Scientist: The target is a PqqD family protein from Streptomyces: MRVLPGRGVTATVLENGELLLSKAGGDTYKFAPHTAALWIALRQHDGDPAEAANALAELWNAECVLIRAELEMWVDELRAAELCRVEG

The starting design is a 93-residue minibinder: SLSAYVALAQELYDRNPDAAFAVIKIGVREGRGHEAGPQLVREAARFLLHKGAVERTIEVYELAKRELRGNPKFVELAERNLRKLREALRELQ

Predicted complex (target, then binder):
């Protein structure tokens, strides 16, 4: 399973750590820095949510099961807004 | 605005997590009938879960499911998320 940017979606990480996801033709969505880290980890791990969650759990010394749940719930939001697409 | 509740809770959390959680619950109730209510709930839940507060995250979705029950698409999302959160909680115990 790979989580990829949606078609025509541009991602920008701001200097304050927030993430902007912009759709072609208009809408822009802003996410807190801790959520931006989820996006970055997905990009670093070829969109693999399990590998991204494992990496963040190690980095934050946190429970992987909770990061996995946070990531899955957020990916559902992104899919519903067509900000990402899921392959595999 | 409703986004102010989540912002305030985030500023309070490290100093007073009980107060931050109370602010979140006020925001959820104020979101009843408001078009931005579902977004407030998702943002608050994501923050709480990032803090490891899985039981409080469950409580937020349970409250929001009741307060926003007139929005069937939100209720479906809340039920899906509650199943995921309860599964995660069981895995921790």
């Amino acid at each position: 399973m790979r989580v990829l940017p949606g078609r025509g979606v541009t991602a920008t990480v701001l200097e304050n750590g927030e993430l902007l996801l912009s759709k072609a033709g208009g809408d822009t969505y802003k996410f807190a820095p801790h959520t931006a880290a989820l996006w970055i980890a997905l990009r670093q791990h070829d969109g693999d949510p399990a590998e991204a969650a494992n990496a963040l759990a190690e980095l934050w010394n946190a429970e992987c099961v909770l990061i996995r749940a946070e990531l899955e719930m957020w990916v559902d939001e992104l899919r519903a807004a067509e900000l990402c697409r899921v392959e595999g | 605005s409703l986004s102010a509740y989540v912002a305030l809770a985030q500023e309070l959390y490290d100093r007073n997590p009980d107060a931050a959680f109370a602010v979140i619950k006020i925001g959820v109730r104020e979101g009843r009938g408001h078009e931005a209510g579902p977004q407030l709930v998702r943002e608050a839940a994501r923050f709480l879960l990032h803090k490891g507060a899985v039981e409080r995250t469950i409580e937020v979705y349970e409250l929001a499911k009741r307060e926003l029950r007139g929005n069937p698409k939100f209720v479906e999302l809340a039920e899906r998320n509650l199943r995921k959160l309860r599964e995660a909680l069981r895995e921790l115990q």

Where do they meet?

Colleague: The binder lies against a mostly helical surface, where the target's acidic E70, E72, D76 and E77 mix with nonpolar V65, L66 and M73, with H34 and W60 nearby. All the structures and binding outcomes here are computed, and none is measured. Each step is compared with the template, the best design so far.

Scientist: Binder L49, on helix 3, rests against target L66, A69 and E70. True or false: L49R strengthens binding?

Colleague: False; predicted binding gets much weaker, so leucine stays. Arginine touches only E70, without a salt bridge, and binder Y61 leaves target M73. A long, charged side chain probably fits this partly nonpolar spot poorly.

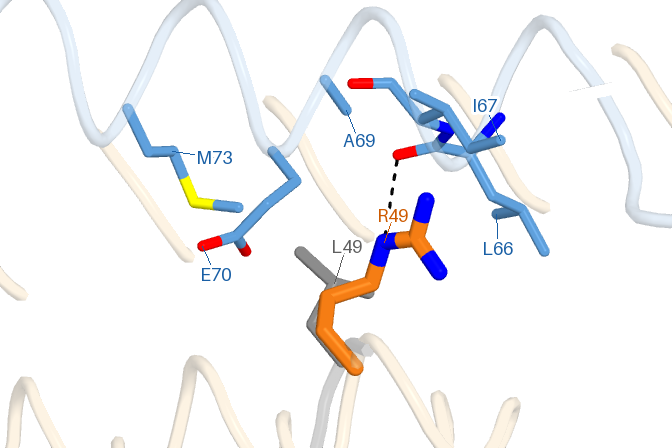
L49R near target L66, A69, E70 and M73, with the old side chain gray, the new one orange and target residues blue. Dashes in these pictures mark polar contacts in a single prediction; a bond that most other predictions lack is treated as absent in the text.

Scientist: Binder R42, also on helix 3, forms a salt bridge with target E77. Is R42E tolerated without loss of affinity?

Colleague: No, predicted affinity drops sharply, and the swap is discarded. Glutamate puts a negative charge beside E77, likely turning attraction into repulsion.

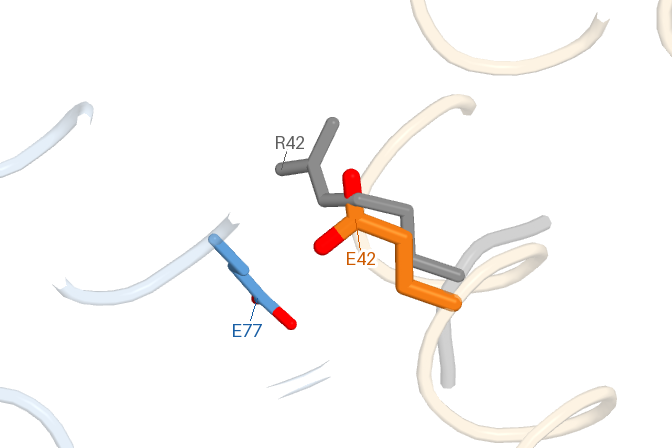
R42E beside target E77.

Scientist: Binder N81, on helix 5, touches target M73. What would you expect from N81Q?

Colleague: Expect stronger binding, probably; this becomes the template. Glutamine, one carbon longer, keeps the contact and hydrogen-bonds to M73's backbone. Binder H50 also gains a hydrogen bond to target E70, while binder L49 leaves target L66 and A69. The extra reach may let the interface settle more favorably.

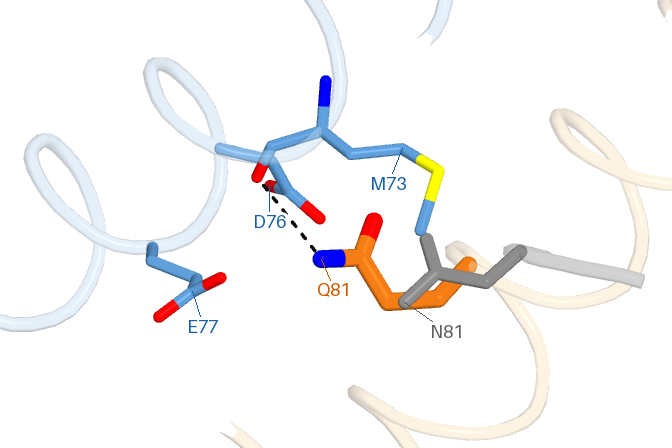
N81Q with target M73, D76 and E77.

Scientist: Binder F47, on helix 3, only grazes target H34. True or false: F47Y improves binding?

Colleague: False; predicted binding is essentially unchanged, and the template keeps phenylalanine. Tyrosine grazes H34 too, so its hydroxyl apparently adds little.

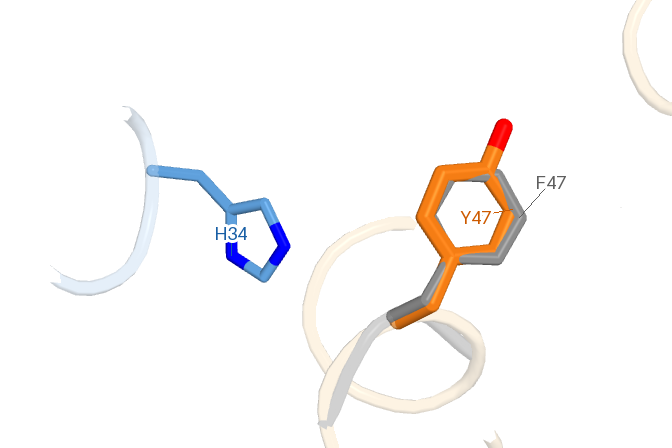
F47Y near target H34.

Scientist: Binder L49 now lies against target E70 and M73. Is L49Q tolerated?

Colleague: No, much of the predicted affinity is lost, so we keep leucine. Glutamine touches the same residues, but the links from binder R42 to target E77 and binder H50 to target E70 break. A longer polar side chain here seems to unsettle its neighbors.

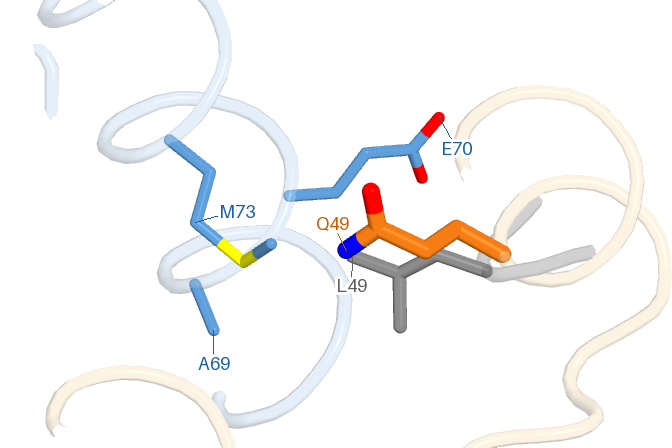
L49Q with target A69, E70 and M73.

Scientist: Binder H50, on helix 3, contacts target H34 and W60 and hydrogen-bonds to E70. What should H50L do?

Colleague: Expect far weaker binding; histidine stays. Leucine retains only the H34 contact, and binder R42 loses its salt bridge. Nonpolar bulk apparently cannot replace a ring that also hydrogen-bonds.

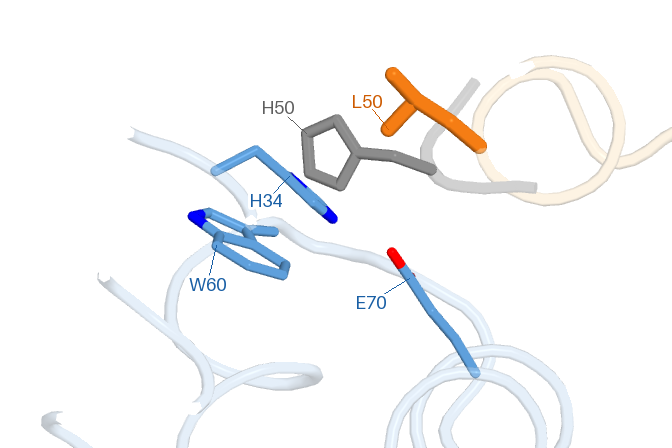
H50L with target H34, W60 and E70.

Scientist: Binder L85, on helix 5, sits against target M73. True or false: L85I strengthens binding?

Colleague: False; modelled binding is much weaker, and the template stands. Isoleucine still meets M73, but binder H50 loses its hydrogen bond to target E70. The two side chains are isomers, so shape probably matters: isoleucine branches closer to the backbone.

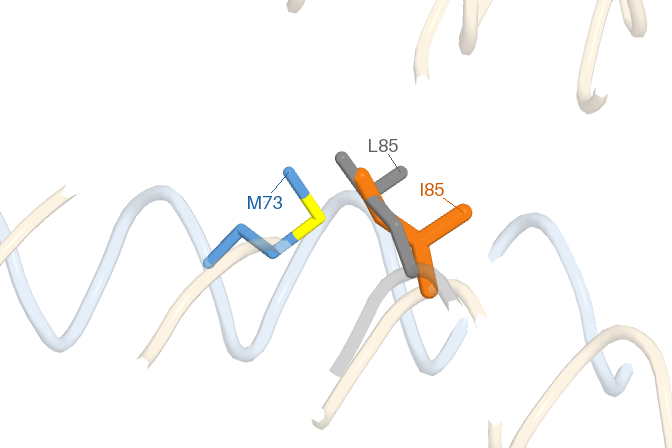
L85I against target M73.

Scientist: Back to binder H50, with its contacts to target H34, W60 and E70. Does affinity survive H50G?

Colleague: No, the prediction shows a large loss, so this is set aside. Glycine hardly reaches H34 or E70. As with leucine, the hydrogen bond and W60 contact disappear, and glycine may also loosen the helix.

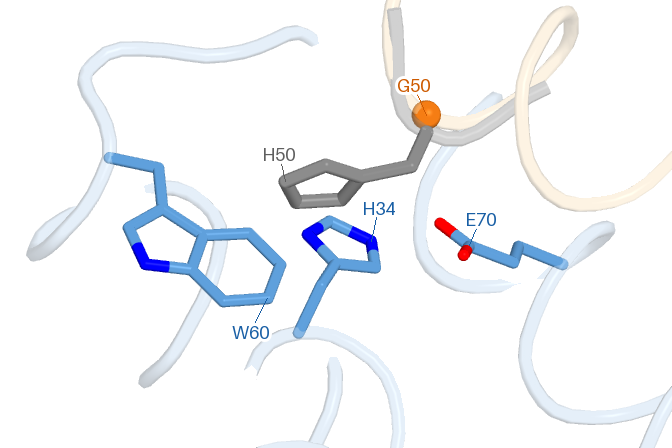
H50G near target H34, W60 and E70.

Scientist: Binder R80, on helix 5, makes a salt bridge with target D76. What would you expect from R80E?

Colleague: Likely much weaker binding, so arginine remains. Glutamate probably repels the nearby D76, and binder H50's hydrogen bond to target E70 goes too.

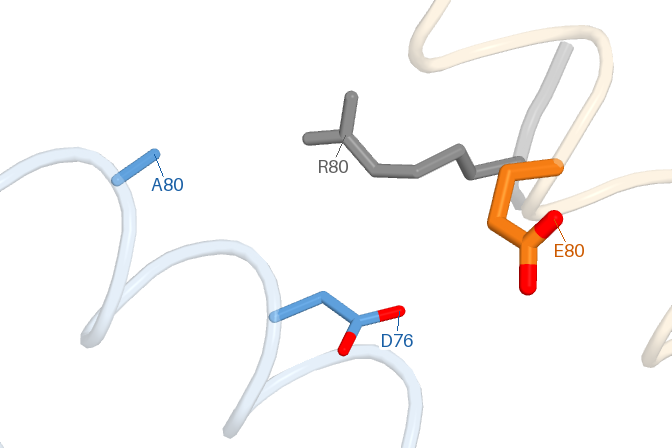
R80E with target D76 and A80.

Scientist: True or false: R80I, replacing that same partner of target D76, strengthens binding?

Colleague: False; computed binding falls steeply, and the template is unchanged. Isoleucine scarcely meets D76. It brings no repulsion, which suggests that losing the arginine is costly in itself.

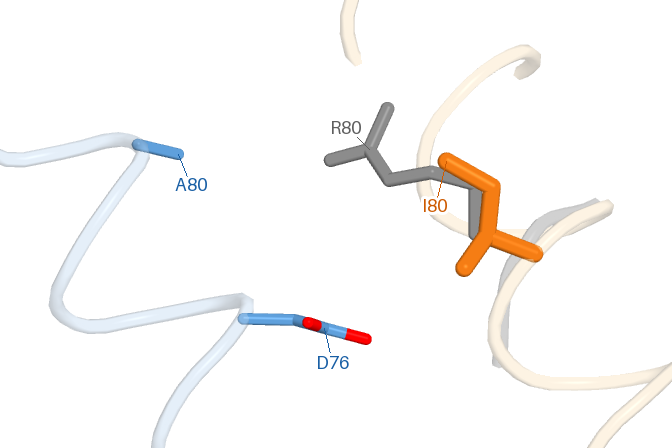
R80I with target D76 and A80.

Scientist: Is L85K tolerated, at the binder leucine that touches target M73?

Colleague: No, predicted affinity is far lower, and we drop it. The complex is too uncertain for its contacts to be read, though a charged lysine would plausibly be a poor partner for methionine.

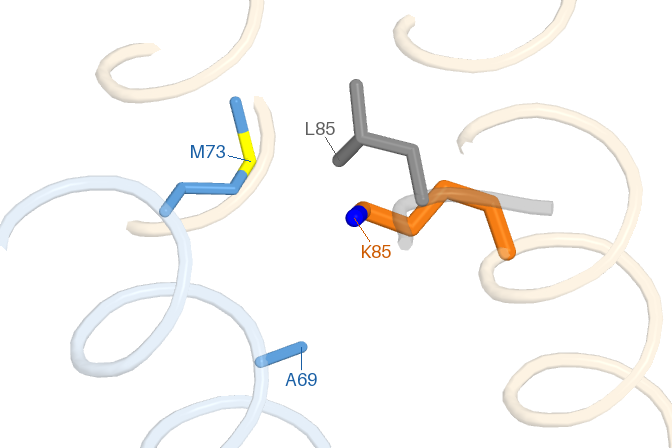
L85K near target A69 and M73.

Scientist: Binder R46, on helix 3, touches target F31 and W74 and forms a salt bridge with E77. What do you expect of R46Y?

Colleague: Expect much weaker binding; arginine is kept. Tyrosine contacts target E70, M73, W74 and E77, and hydrogen-bonds to E77. That broader contact apparently cannot make up for the lost charge pair and F31 contact.

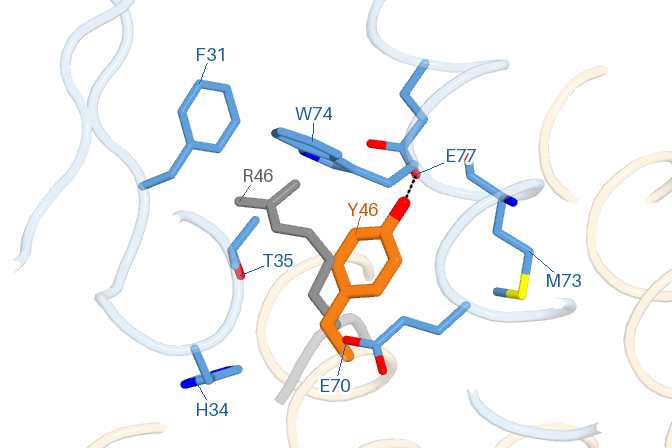
R46Y among target F31, M73, W74 and E77.

Scientist: True or false: L85F, at binder L85's contact with target M73, improves binding?

Colleague: False; predicted binding weakens greatly, so leucine stays. Phenylalanine still touches M73, but binder R42, A45 and R46 now meet it too, and R42's salt bridge breaks. The larger ring may shift how the proteins sit together.

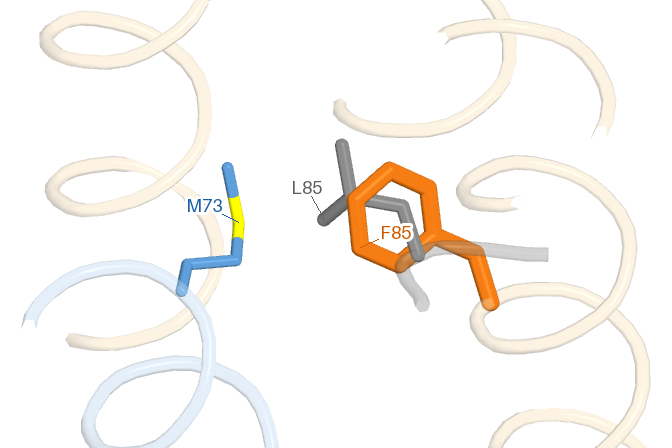
L85F against target M73.

Scientist: Is L49V tolerated, given that binder L49 contacts target E70 and M73?

Colleague: Yes, and predicted affinity even improves, making this the template. Valine touches only E70. Binder R46 and R80 gain close contact with their target partners E77 and D76, although binder K84 loses its salt bridge to D76. Taken with the arginine and glutamine results, this suggests that a compact nonpolar residue lets its neighbors seat better.

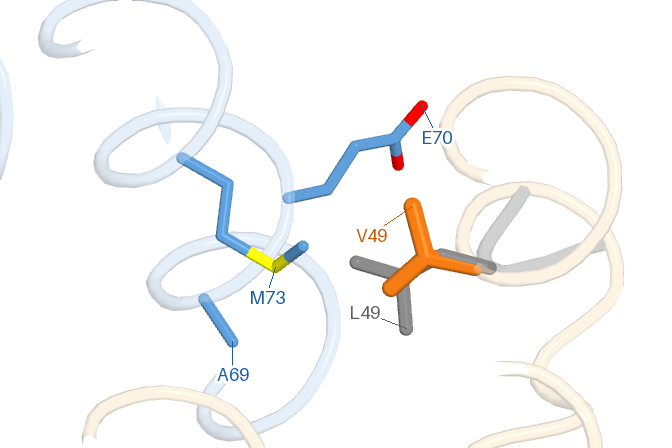
L49V with target A69, E70 and M73.

Scientist: Binder R80 now presses against target D76 while keeping its salt bridge. What would R80D do?

Colleague: Expect far weaker binding, so the template holds. Aspartate brings like charges together. Binder K84 regains its bridge to D76, but that seemingly cannot substitute for the arginine.

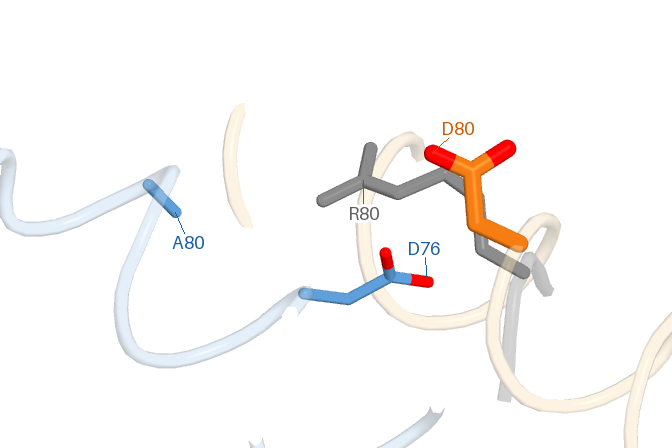
R80D with target D76 and A80.

Scientist: Binder K84, on helix 5, lies along target E72 and M73. True or false: K84Y strengthens binding?

Colleague: False; modelled binding is much weaker, and lysine is retained. Tyrosine keeps those contacts and adds D76, while binder L92 leaves target E63. Removing a positive charge from this acidic neighborhood may be the cost.

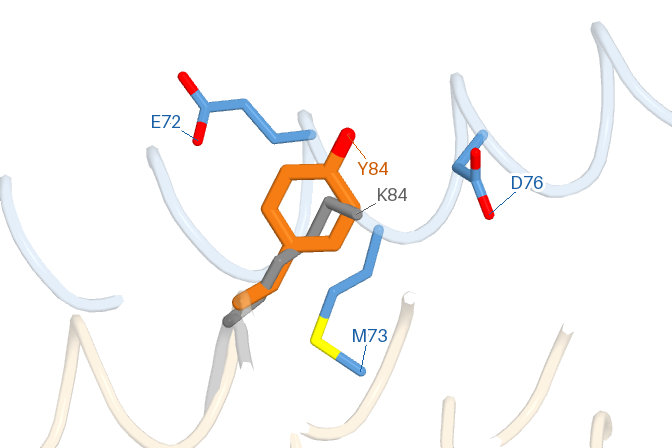
K84Y with target E72, M73 and D76.

Scientist: Binder Y61, on helix 4, just brushes target M73. Is Y61F tolerated?

Colleague: No, predicted affinity falls heavily, so tyrosine stays. No reliable binding arrangement emerges, and that faint contact doesn't explain why removing a hydroxyl matters so much.

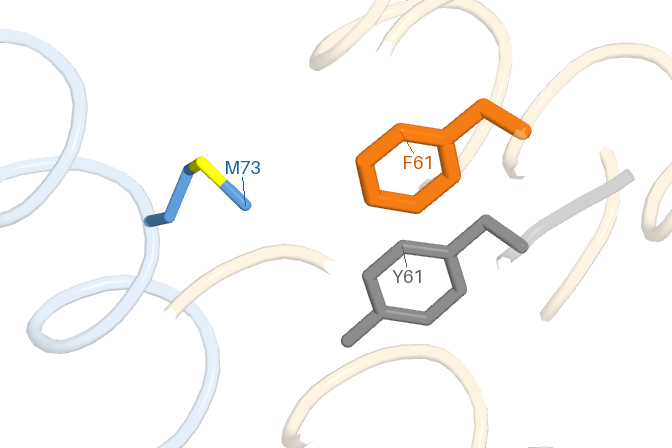
Y61F near target M73.

Scientist: Binder R46 now touches target F31 and E77, still with its salt bridge to E77. What would you expect from R46T?

Colleague: Probably much weaker binding, and arginine stays. The binder's placement becomes uncertain. Threonine is short and, like tyrosine, uncharged, so losing the pairing with E77 is a likely cause.

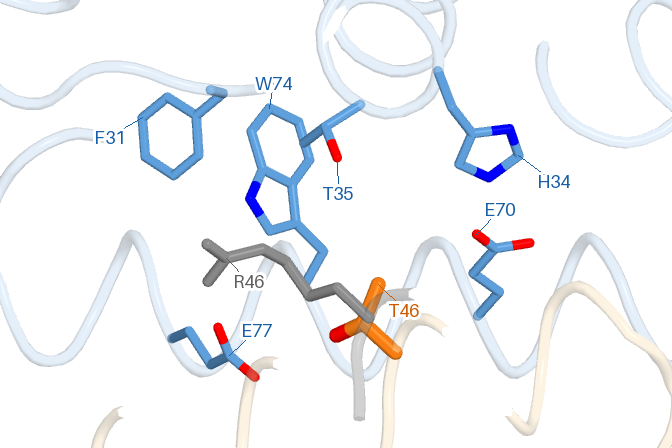
R46T near target F31, W74 and E77.

Scientist: Which design comes out best overall?

Colleague: The one carrying L49V/N81Q, predicted to bind far better than the start, with a confidently modelled interface: SLSAYVALAQELYDRNPDAAFAVIKIGVREGRGHEAGPQLVREAARFLVHKGAVERTIEVYELAKRELRGNPKFVELAERQLRKLREALRELQ

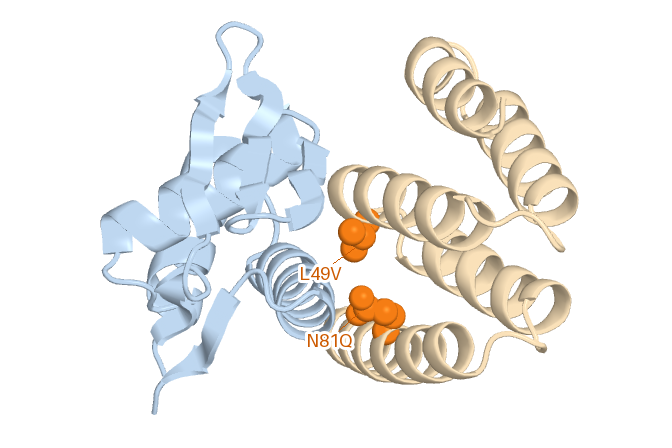
The final complex, with the target pale blue, the binder pale orange and the changed side chains as orange spheres.

Scientist: So what does this target want from a binder?

Colleague: The predictions favor positive charge facing its acidic helix: binder R42 and R46 at target E77, R80 at target D76, and K84 beside target E72. They favor histidine at binder position 50, hydrogen-bonding to target E70 beside H34 and W60, and a compact valine at 49. Around target M73, they prefer binder Q81, which reaches the backbone, and L85 for nonpolar fit. Binder E91 and L92 cover target V65, with L92 also meeting E63 and L66, but neither is varied here.

They argue against acidic residues facing target D76 or E77, neutral replacements for the binder's interface arginines and lysine, long polar side chains at binder position 49, reshaping L85, and removing Y61's hydroxyl. Extra contacts alone do not promise stronger predicted binding when they come at the expense of charge or fit.